Swapping side chains in a nanobody against SdhE

The target is the bacterial FAD assembly factor SdhE: MSRFHNSYYKVLDLTDLKKKTLWQCRRGLWELDAILTPFVENHFQNLDINQQNLLIKLLSYEDIDIFDILVTKKQVDLDNEMTKLVNLILSKHLETTKESI

The starting nanobody binder, numbered sequentially along its chain, is: QVQLVETGGGLVQAGGSLRLSCAASGRTDSIYSMAWFRQAPGTEREFVALIGLLGVAKYADSVKGRFVISRDNDKNMAYLQMNSLKSEDTAIYYCGAAVHVASRGPTSPDEYDYWGQGTQVTVSS

Backbone model:
């Protein structure tokens, strides 16, 4: 039983987590940056903690794999929760492109 | 291989509108970005507008607010709606297709692998 072995607190400020996540959106593939950066800027605070963690996991993938998931739709082995997040990202992107028309 | 054919050019009075179309055929599943460039006599080929697979668009400053690029991936078409045309818009307009994923929005002609033969747009005053 190690409840009192070492006590340390990790306080995650939503603003700090959002800033870190926004930095992770800089992929170097232009259409990825254009999809991911506005999503984090405008919607990260509206995600629940599970969705935020899934987004961080998605951003840990290689750039070409993220591109295949979001842009070409050539993804493999996505579970239901990741698929829901991907669809949310794409739906918010579609709202943005329609408003620009 | 990809083939591109532009249509919709012509003569129009200043202040008028034209809509250019670019039809892609062949290995169209390899296309990532489509773009319009233009060239007037005595000038280099100039970036006008580009559009990615998911509709992210970029425009040259000289056409922002007047031109709208769009694409229909199911029909393998790109379009350039040109409004409020000016005499300085007179040029041959070229459609380009990029089959490589670009690190930056591909505004240089060197980023495009395939080109159409061009369509003339002439804006009279």

All structures and binding outcomes here are computational predictions, and none was measured.

1. The first variant swapped Y to L at position 32 in the binder's CDR1 and V to P at position 101 in CDR3. Y32 had rested against target F67 and T72, and V101 against target L29 and F67. The pair outperformed the start in silico and became the running best. L32 kept only F67, and P101 kept both partners, while binder K58 and S103 lost contacts with target W30. Proline may have stiffened the loop beside this hydrophobic patch, though neither swap was tested alone.

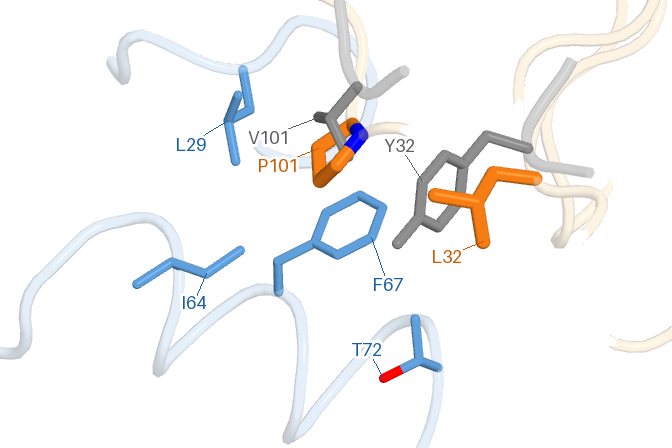
V to P at 101 and Y to L at 32 near target L29, I64, F67 and T72, with old side chains gray, new ones orange and target residues blue. The close-ups each come from a single predicted structure, whose polar contacts are dashed; the text follows the consensus of the predictions, so the two can differ.

2. Next came L to Y at position 32 and S to F at position 33. L32 had touched target F67, and S33 had grazed target W30. By the model, this variant was far less likely to bind. It could not be placed reliably on the target. Since the start had accommodated Y32, crowding by F33 was the likelier cause.

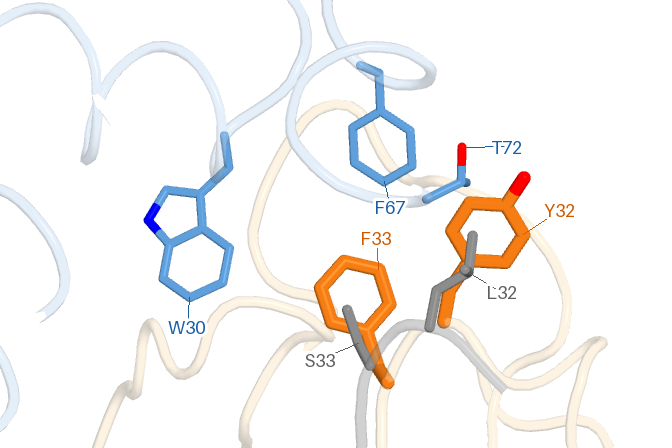
L to Y at 32 and S to F at 33, with target W30, F67 and T72.

3. This variant combined L to I at position 54 in CDR2 with P to Y at position 106 in CDR3. L54 had touched target I35 and V71, with backbone hydrogen bonds to target E31 and H93, and P106 had lain against target W30. The swaps were predicted to destabilize the complex greatly. No trustworthy arrangement emerged, so distortion of either loop was only a possibility.

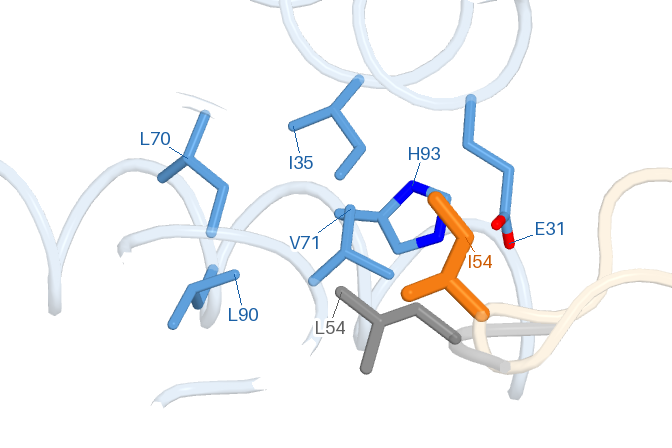
L to I at 54, with target E31, I35, V71 and H93.

4. Two aromatic rings entered with L to F at position 53 and P to Y at position 101. L53 had touched target V71 and T72 and made a backbone hydrogen bond to target E31, while P101 had met target L29 and F67. The variant underperformed the running best in silico. Its placement was uncertain, and the rings may have been too large for these sites.

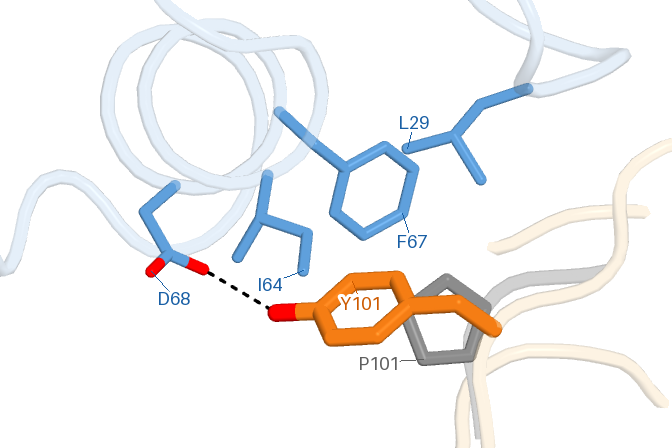
P to Y at 101, with target L29, I64, F67 and D68.

5. Here G to D at position 52 accompanied L to F at position 53. G52 had skimmed target W30 and E31, and L53 had contacted target E31, V71 and T72. The model rated binding far less likely. It found no dependable binding geometry. Aspartate may have crowded the site and repelled E31, although F53 could also have contributed.

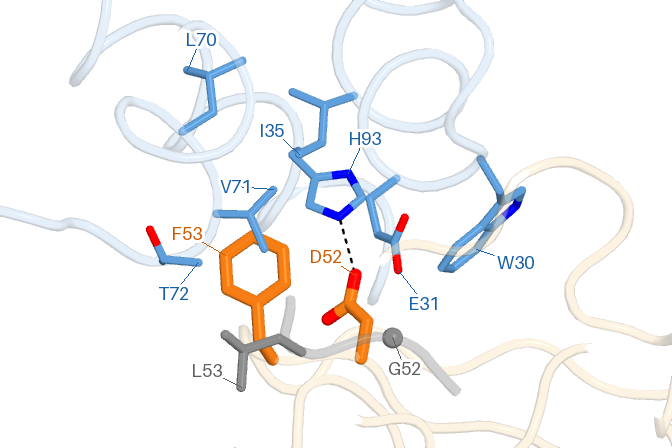
L to F at 53 and G to D at 52, with target W30, E31, V71 and T72.

6. The next swaps were V to F at position 56 and P to A at position 101. V56 had touched target W30 and A34, and P101 target L29 and F67. Together they were predicted to destabilize the complex. Both new residues kept those partners, but binder L54 lost target I35 and its backbone hydrogen bond to target H93. The ring may have displaced CDR2, or alanine may have loosened CDR3.

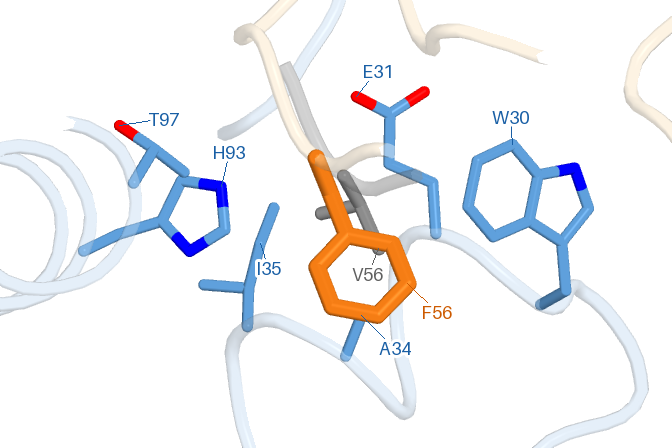
V to F at 56, with target W30, E31, A34 and H93.

7. This variant carried V to A at position 56 and S to T at position 103. V56 had leaned on target W30 and A34, while S103 had only brushed target G28 and W30. It outperformed the running best in silico by a wide margin and replaced it. A56 touched just W30, T103 remained peripheral, and binder L54 lost target I35. Fewer contacts did not explain the gain, but a smaller residue may have let CDR2 settle with less strain.

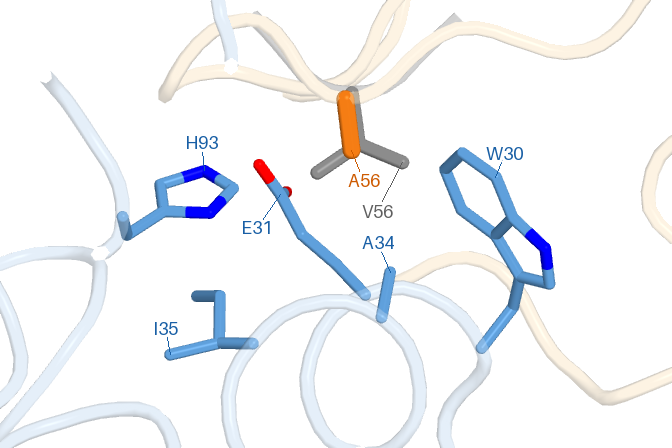
V to A at 56, with target W30, E31 and A34.

8. In CDR3, H to R at position 100 was paired with A to L at position 102. H100 had no lasting target contact, whereas A102 shared a backbone-to-backbone hydrogen bond with target W30. The model found this variant more likely to bind, and it became the running best. L102 kept the bond and also packed against W30, while R100 found no regular partner. Extra hydrophobic cover for the tryptophan was a plausible, though unisolated, reason.

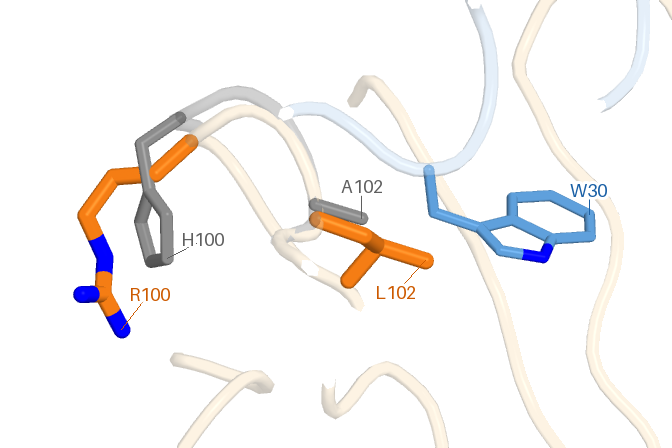
A to L at 102 and H to R at 100, with target W30.

9. Also in CDR3 came G to K at position 105 and D to S at position 110. Neither old residue had consistently touched the target. Predicted binding was essentially unchanged, and the running best stayed. The new residues made no regular contacts either, so the shift toward positive charge probably fell outside the interface.

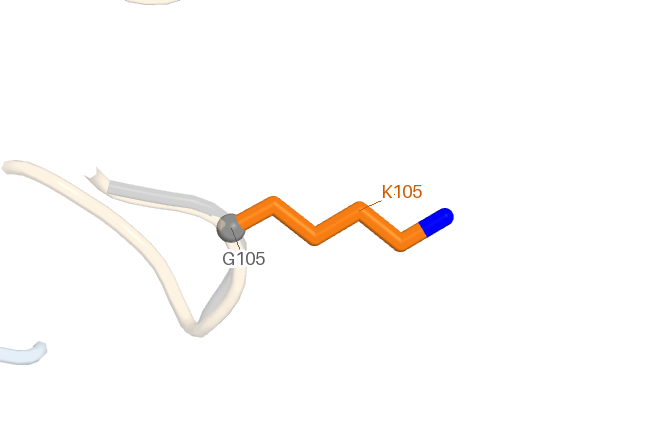
G to K at 105, with no target residue near enough to draw.

10. The following variant had A to T at position 57 and P to L at position 109. A57 had grazed target W30, and P109 had no persistent target partner. It performed about level with the running best in silico and was not kept. T57 still only grazed W30 and L109 stayed clear, suggesting that both swaps were too peripheral to matter.

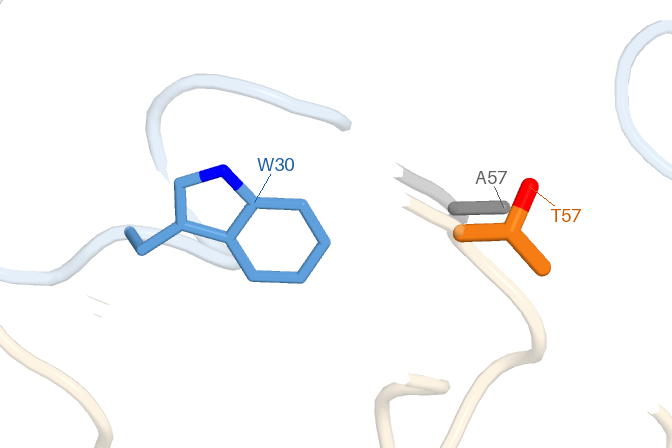
A to T at 57, with target W30.

11. Next were A to V at position 56 and L to Y at position 102. Both old residues had rested on target W30, with L102 also hydrogen bonded to its backbone. A large destabilization of the complex was predicted. V56 added target E31 and A34, and binder L54 regained target I35. However, Y102 lost the backbone bond, and binder R104 lost its hydrogen bond to the target R27 backbone and its contact with target G28. Either swap may have pushed CDR3 out of position.

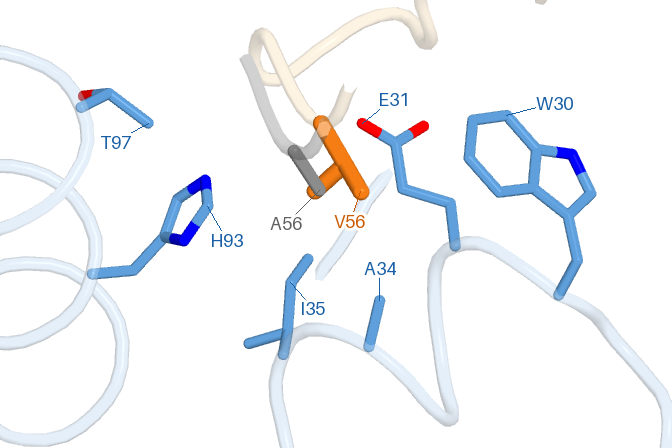
A to V at 56, with target W30, E31 and A34.

12. This variant joined L to M at position 54 with T to I at position 103. L54 had touched target V71 and hydrogen bonded through its backbone to target E31 and H93, while T103 had skimmed target G28, L29 and W30. Binding became less likely, by the model. M54 added target I35 and K73, binder G55 and A56 gained backbone hydrogen bonds to E31, and I103 stayed peripheral. Binder R104 lost its bond to target R27, so the gains in CDR2 perhaps came at CDR3's expense.

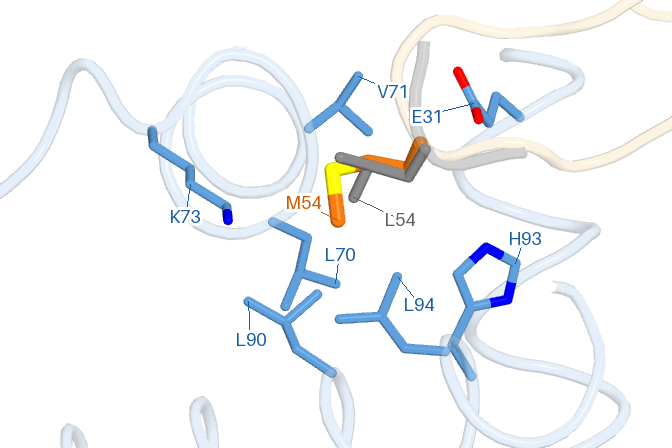
L to M at 54, with target E31, V71, K73 and H93.

13. Within CDR2 came G to M at position 52 and A to L at position 57. Both old residues had lightly touched target W30, and G52 also target E31. The variant underperformed heavily in silico. M52 pressed against W30 and E31, and L57 reached target S100. Meanwhile binder L53 lost its hydrogen bond to E31, binder L102 its packing with W30, and binder R104 its contact with target G28. The added bulk probably wedged the surfaces apart.

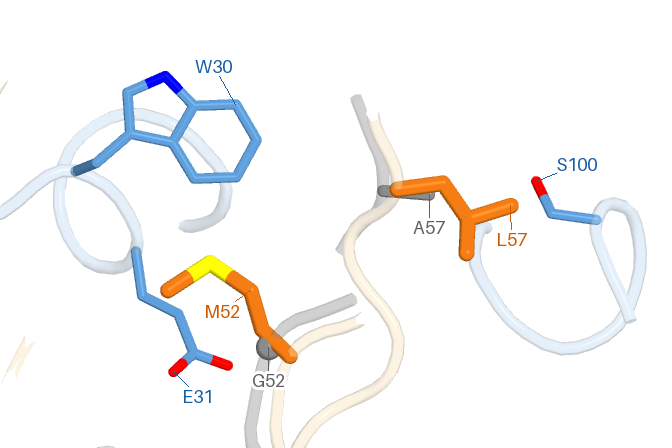
G to M at 52 and A to L at 57, with target W30, E31 and S100.

14. The next pair was L to P at position 102 and R to V at position 104. L102 had covered and hydrogen bonded to target W30. R104 had touched target G28 and bonded to the target R27 backbone, despite the like charge of target R26 nearby. The model made binding far less likely. P102 kept the backbone bond but lost the packing, and V104 kept only G28. Any relief from repulsion was apparently outweighed by these losses.

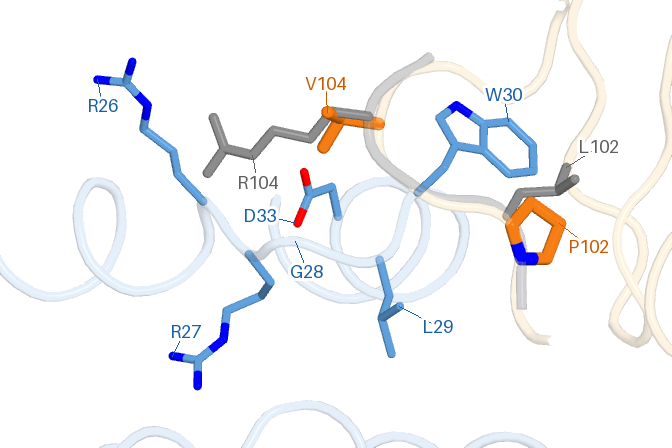
R to V at 104 and L to P at 102, with target R26, R27, G28 and W30.

15. This variant made L to A at position 32 and G to L at position 55. L32 had met target F67, and G55 had brushed target E31, H93 and T97. The swaps were predicted to destabilize the complex strongly. A32 lost regular target contact and L55 remained marginal, although binder L54 gained target I35 and binder A56 gained E31. Alanine was probably too short to reach F67, and losing glycine may have strained the CDR2 turn.

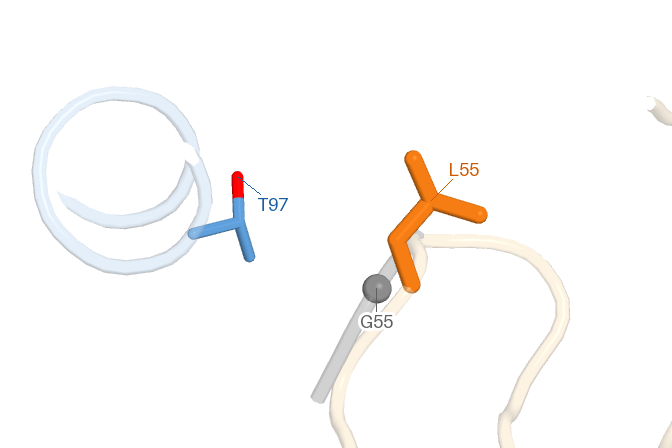
G to L at 55, with target T97.

16. Then came R to E at position 104 and P to M at position 106. R104 had engaged target R27 and G28 near target R26, and P106 had lain on target W30. In silico, the variant fell far below the running best. E104 formed no salt bridge with R26, lost the R27 bond and merely grazed G28. M106 still met W30, but binder L102 no longer packed there, and binder G55 gained a backbone hydrogen bond to target E31. Glutamate cannot replace arginine as a hydrogen bond donor, which may explain part of the drop.

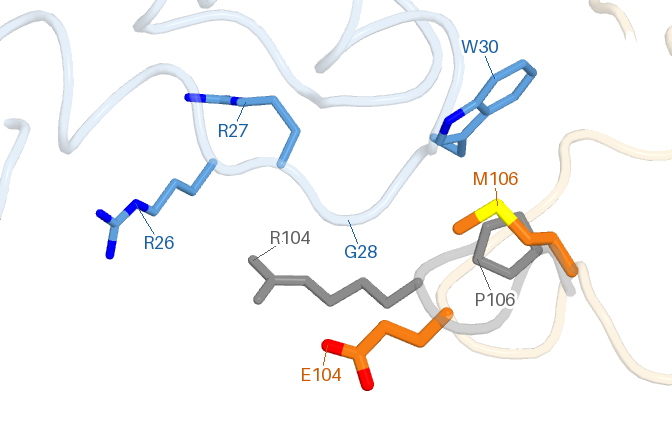
R to E at 104 and P to M at 106, with target R26, R27, G28 and W30.

17. Two neighbors changed together, A to I at position 56 and A to P at position 57. A56 had rested on target W30, and A57 had skimmed it. By the model, the result was much less likely to bind. I56 added target A34, I35 and H93, while P57 remained marginal. The contacts did not account for the decline, though crowding by isoleucine or backbone strain from proline could have.

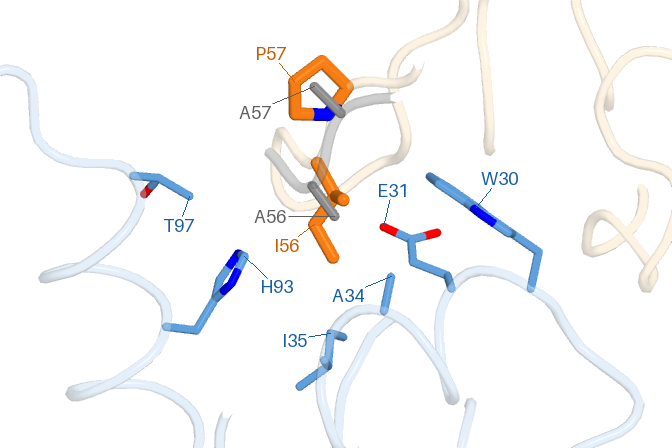
A to I at 56 and A to P at 57, with target W30, A34, I35 and H93.

18. This variant paired A to S at position 57 with P to H at position 106. A57 had brushed target W30, and P106 had sat against it. The pair underperformed in silico. Both new residues kept those contacts, while binder R104 traded target G28 for a salt bridge with target D33. Without proline's rigidity, CDR3 may have shifted to a poorer fit.

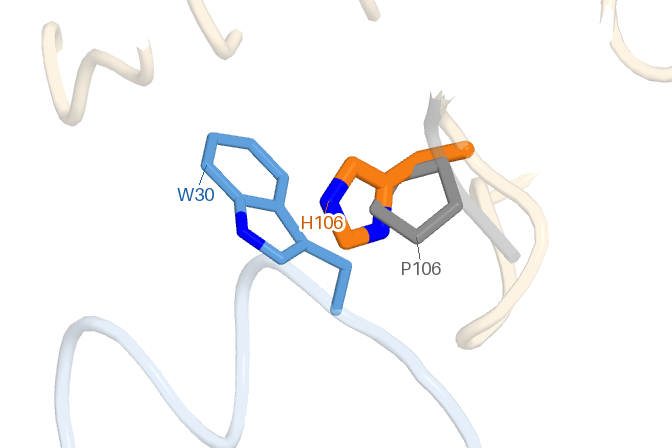
P to H at 106, with target W30.

19. Here the swaps were L to E at position 54 and A to P at position 56. L54 had contacted target E31, V71 and H93, and A56 target W30. The model predicted a less stable complex. E54 kept its partners and added target I35 and a salt bridge with target K73, while P56 added E31, A34 and H93. Burying a charge beside hydrophobic residues, or constraining the turn, may have cost more than these contacts returned.

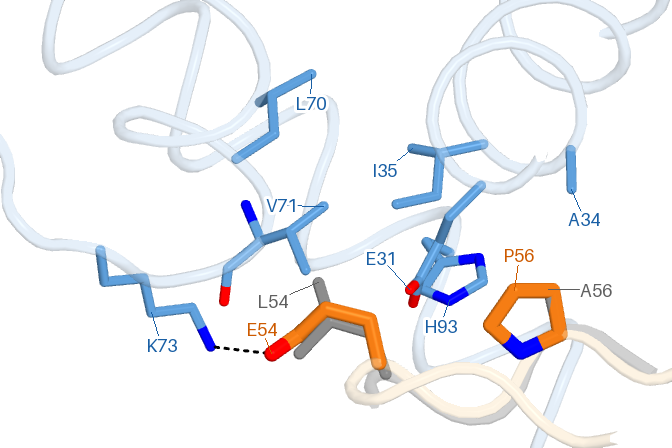
L to E at 54 and A to P at 56, with target E31, A34, V71, K73 and H93.

The best design overall was variant 8, which far outperformed the start in silico and had a confidently predicted interface. It carried L32 and P101 from variant 1, A56 and T103 from variant 7, and its own R100 and L102.

Its sequence is: QVQLVETGGGLVQAGGSLRLSCAASGRTDSILSMAWFRQAPGTEREFVALIGLLGAAKYADSVKGRFVISRDNDKNMAYLQMNSLKSEDTAIYYCGAAVRPLTRGPTSPDEYDYWGQGTQVTVSS

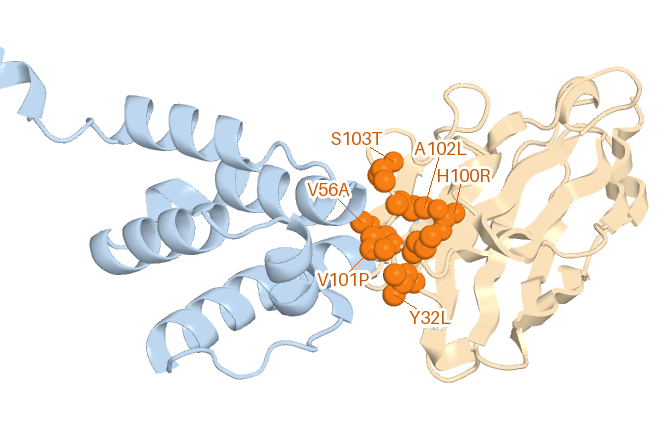
The whole final complex, with the target pale blue, the binder pale orange and side chains that differ from the start as orange spheres.

The predictions favored a binder that surrounded target W30 with L50, A56, K58, L102 and P106, and met the target's hydrophobic L29, F67 and V71 with medium-sized nonpolar residues: L32, L53, L54 and P101. Backbone hydrogen bonds held this arrangement, from binder L53 and L54 to target E31, from L54 to target H93, and from binder L102 to W30. Binder R104 supplied a long hydrogen bond donor for the target R27 backbone.

Because swaps came in pairs, individual preferences remained inferences. Within that limit, the predictions favored keeping glycine at binder positions 52 and 55, alanine at 56 and proline at 106, while 105, 109 and 110 appeared tolerant. They disfavored new aromatic rings at the interface, a shortened side chain at 32, and acidic residues at 52, 54 or 104. Extra contacts and salt bridges repeatedly failed to improve predicted binding, so the model appeared to favor a close, uncrowded fit around target W30.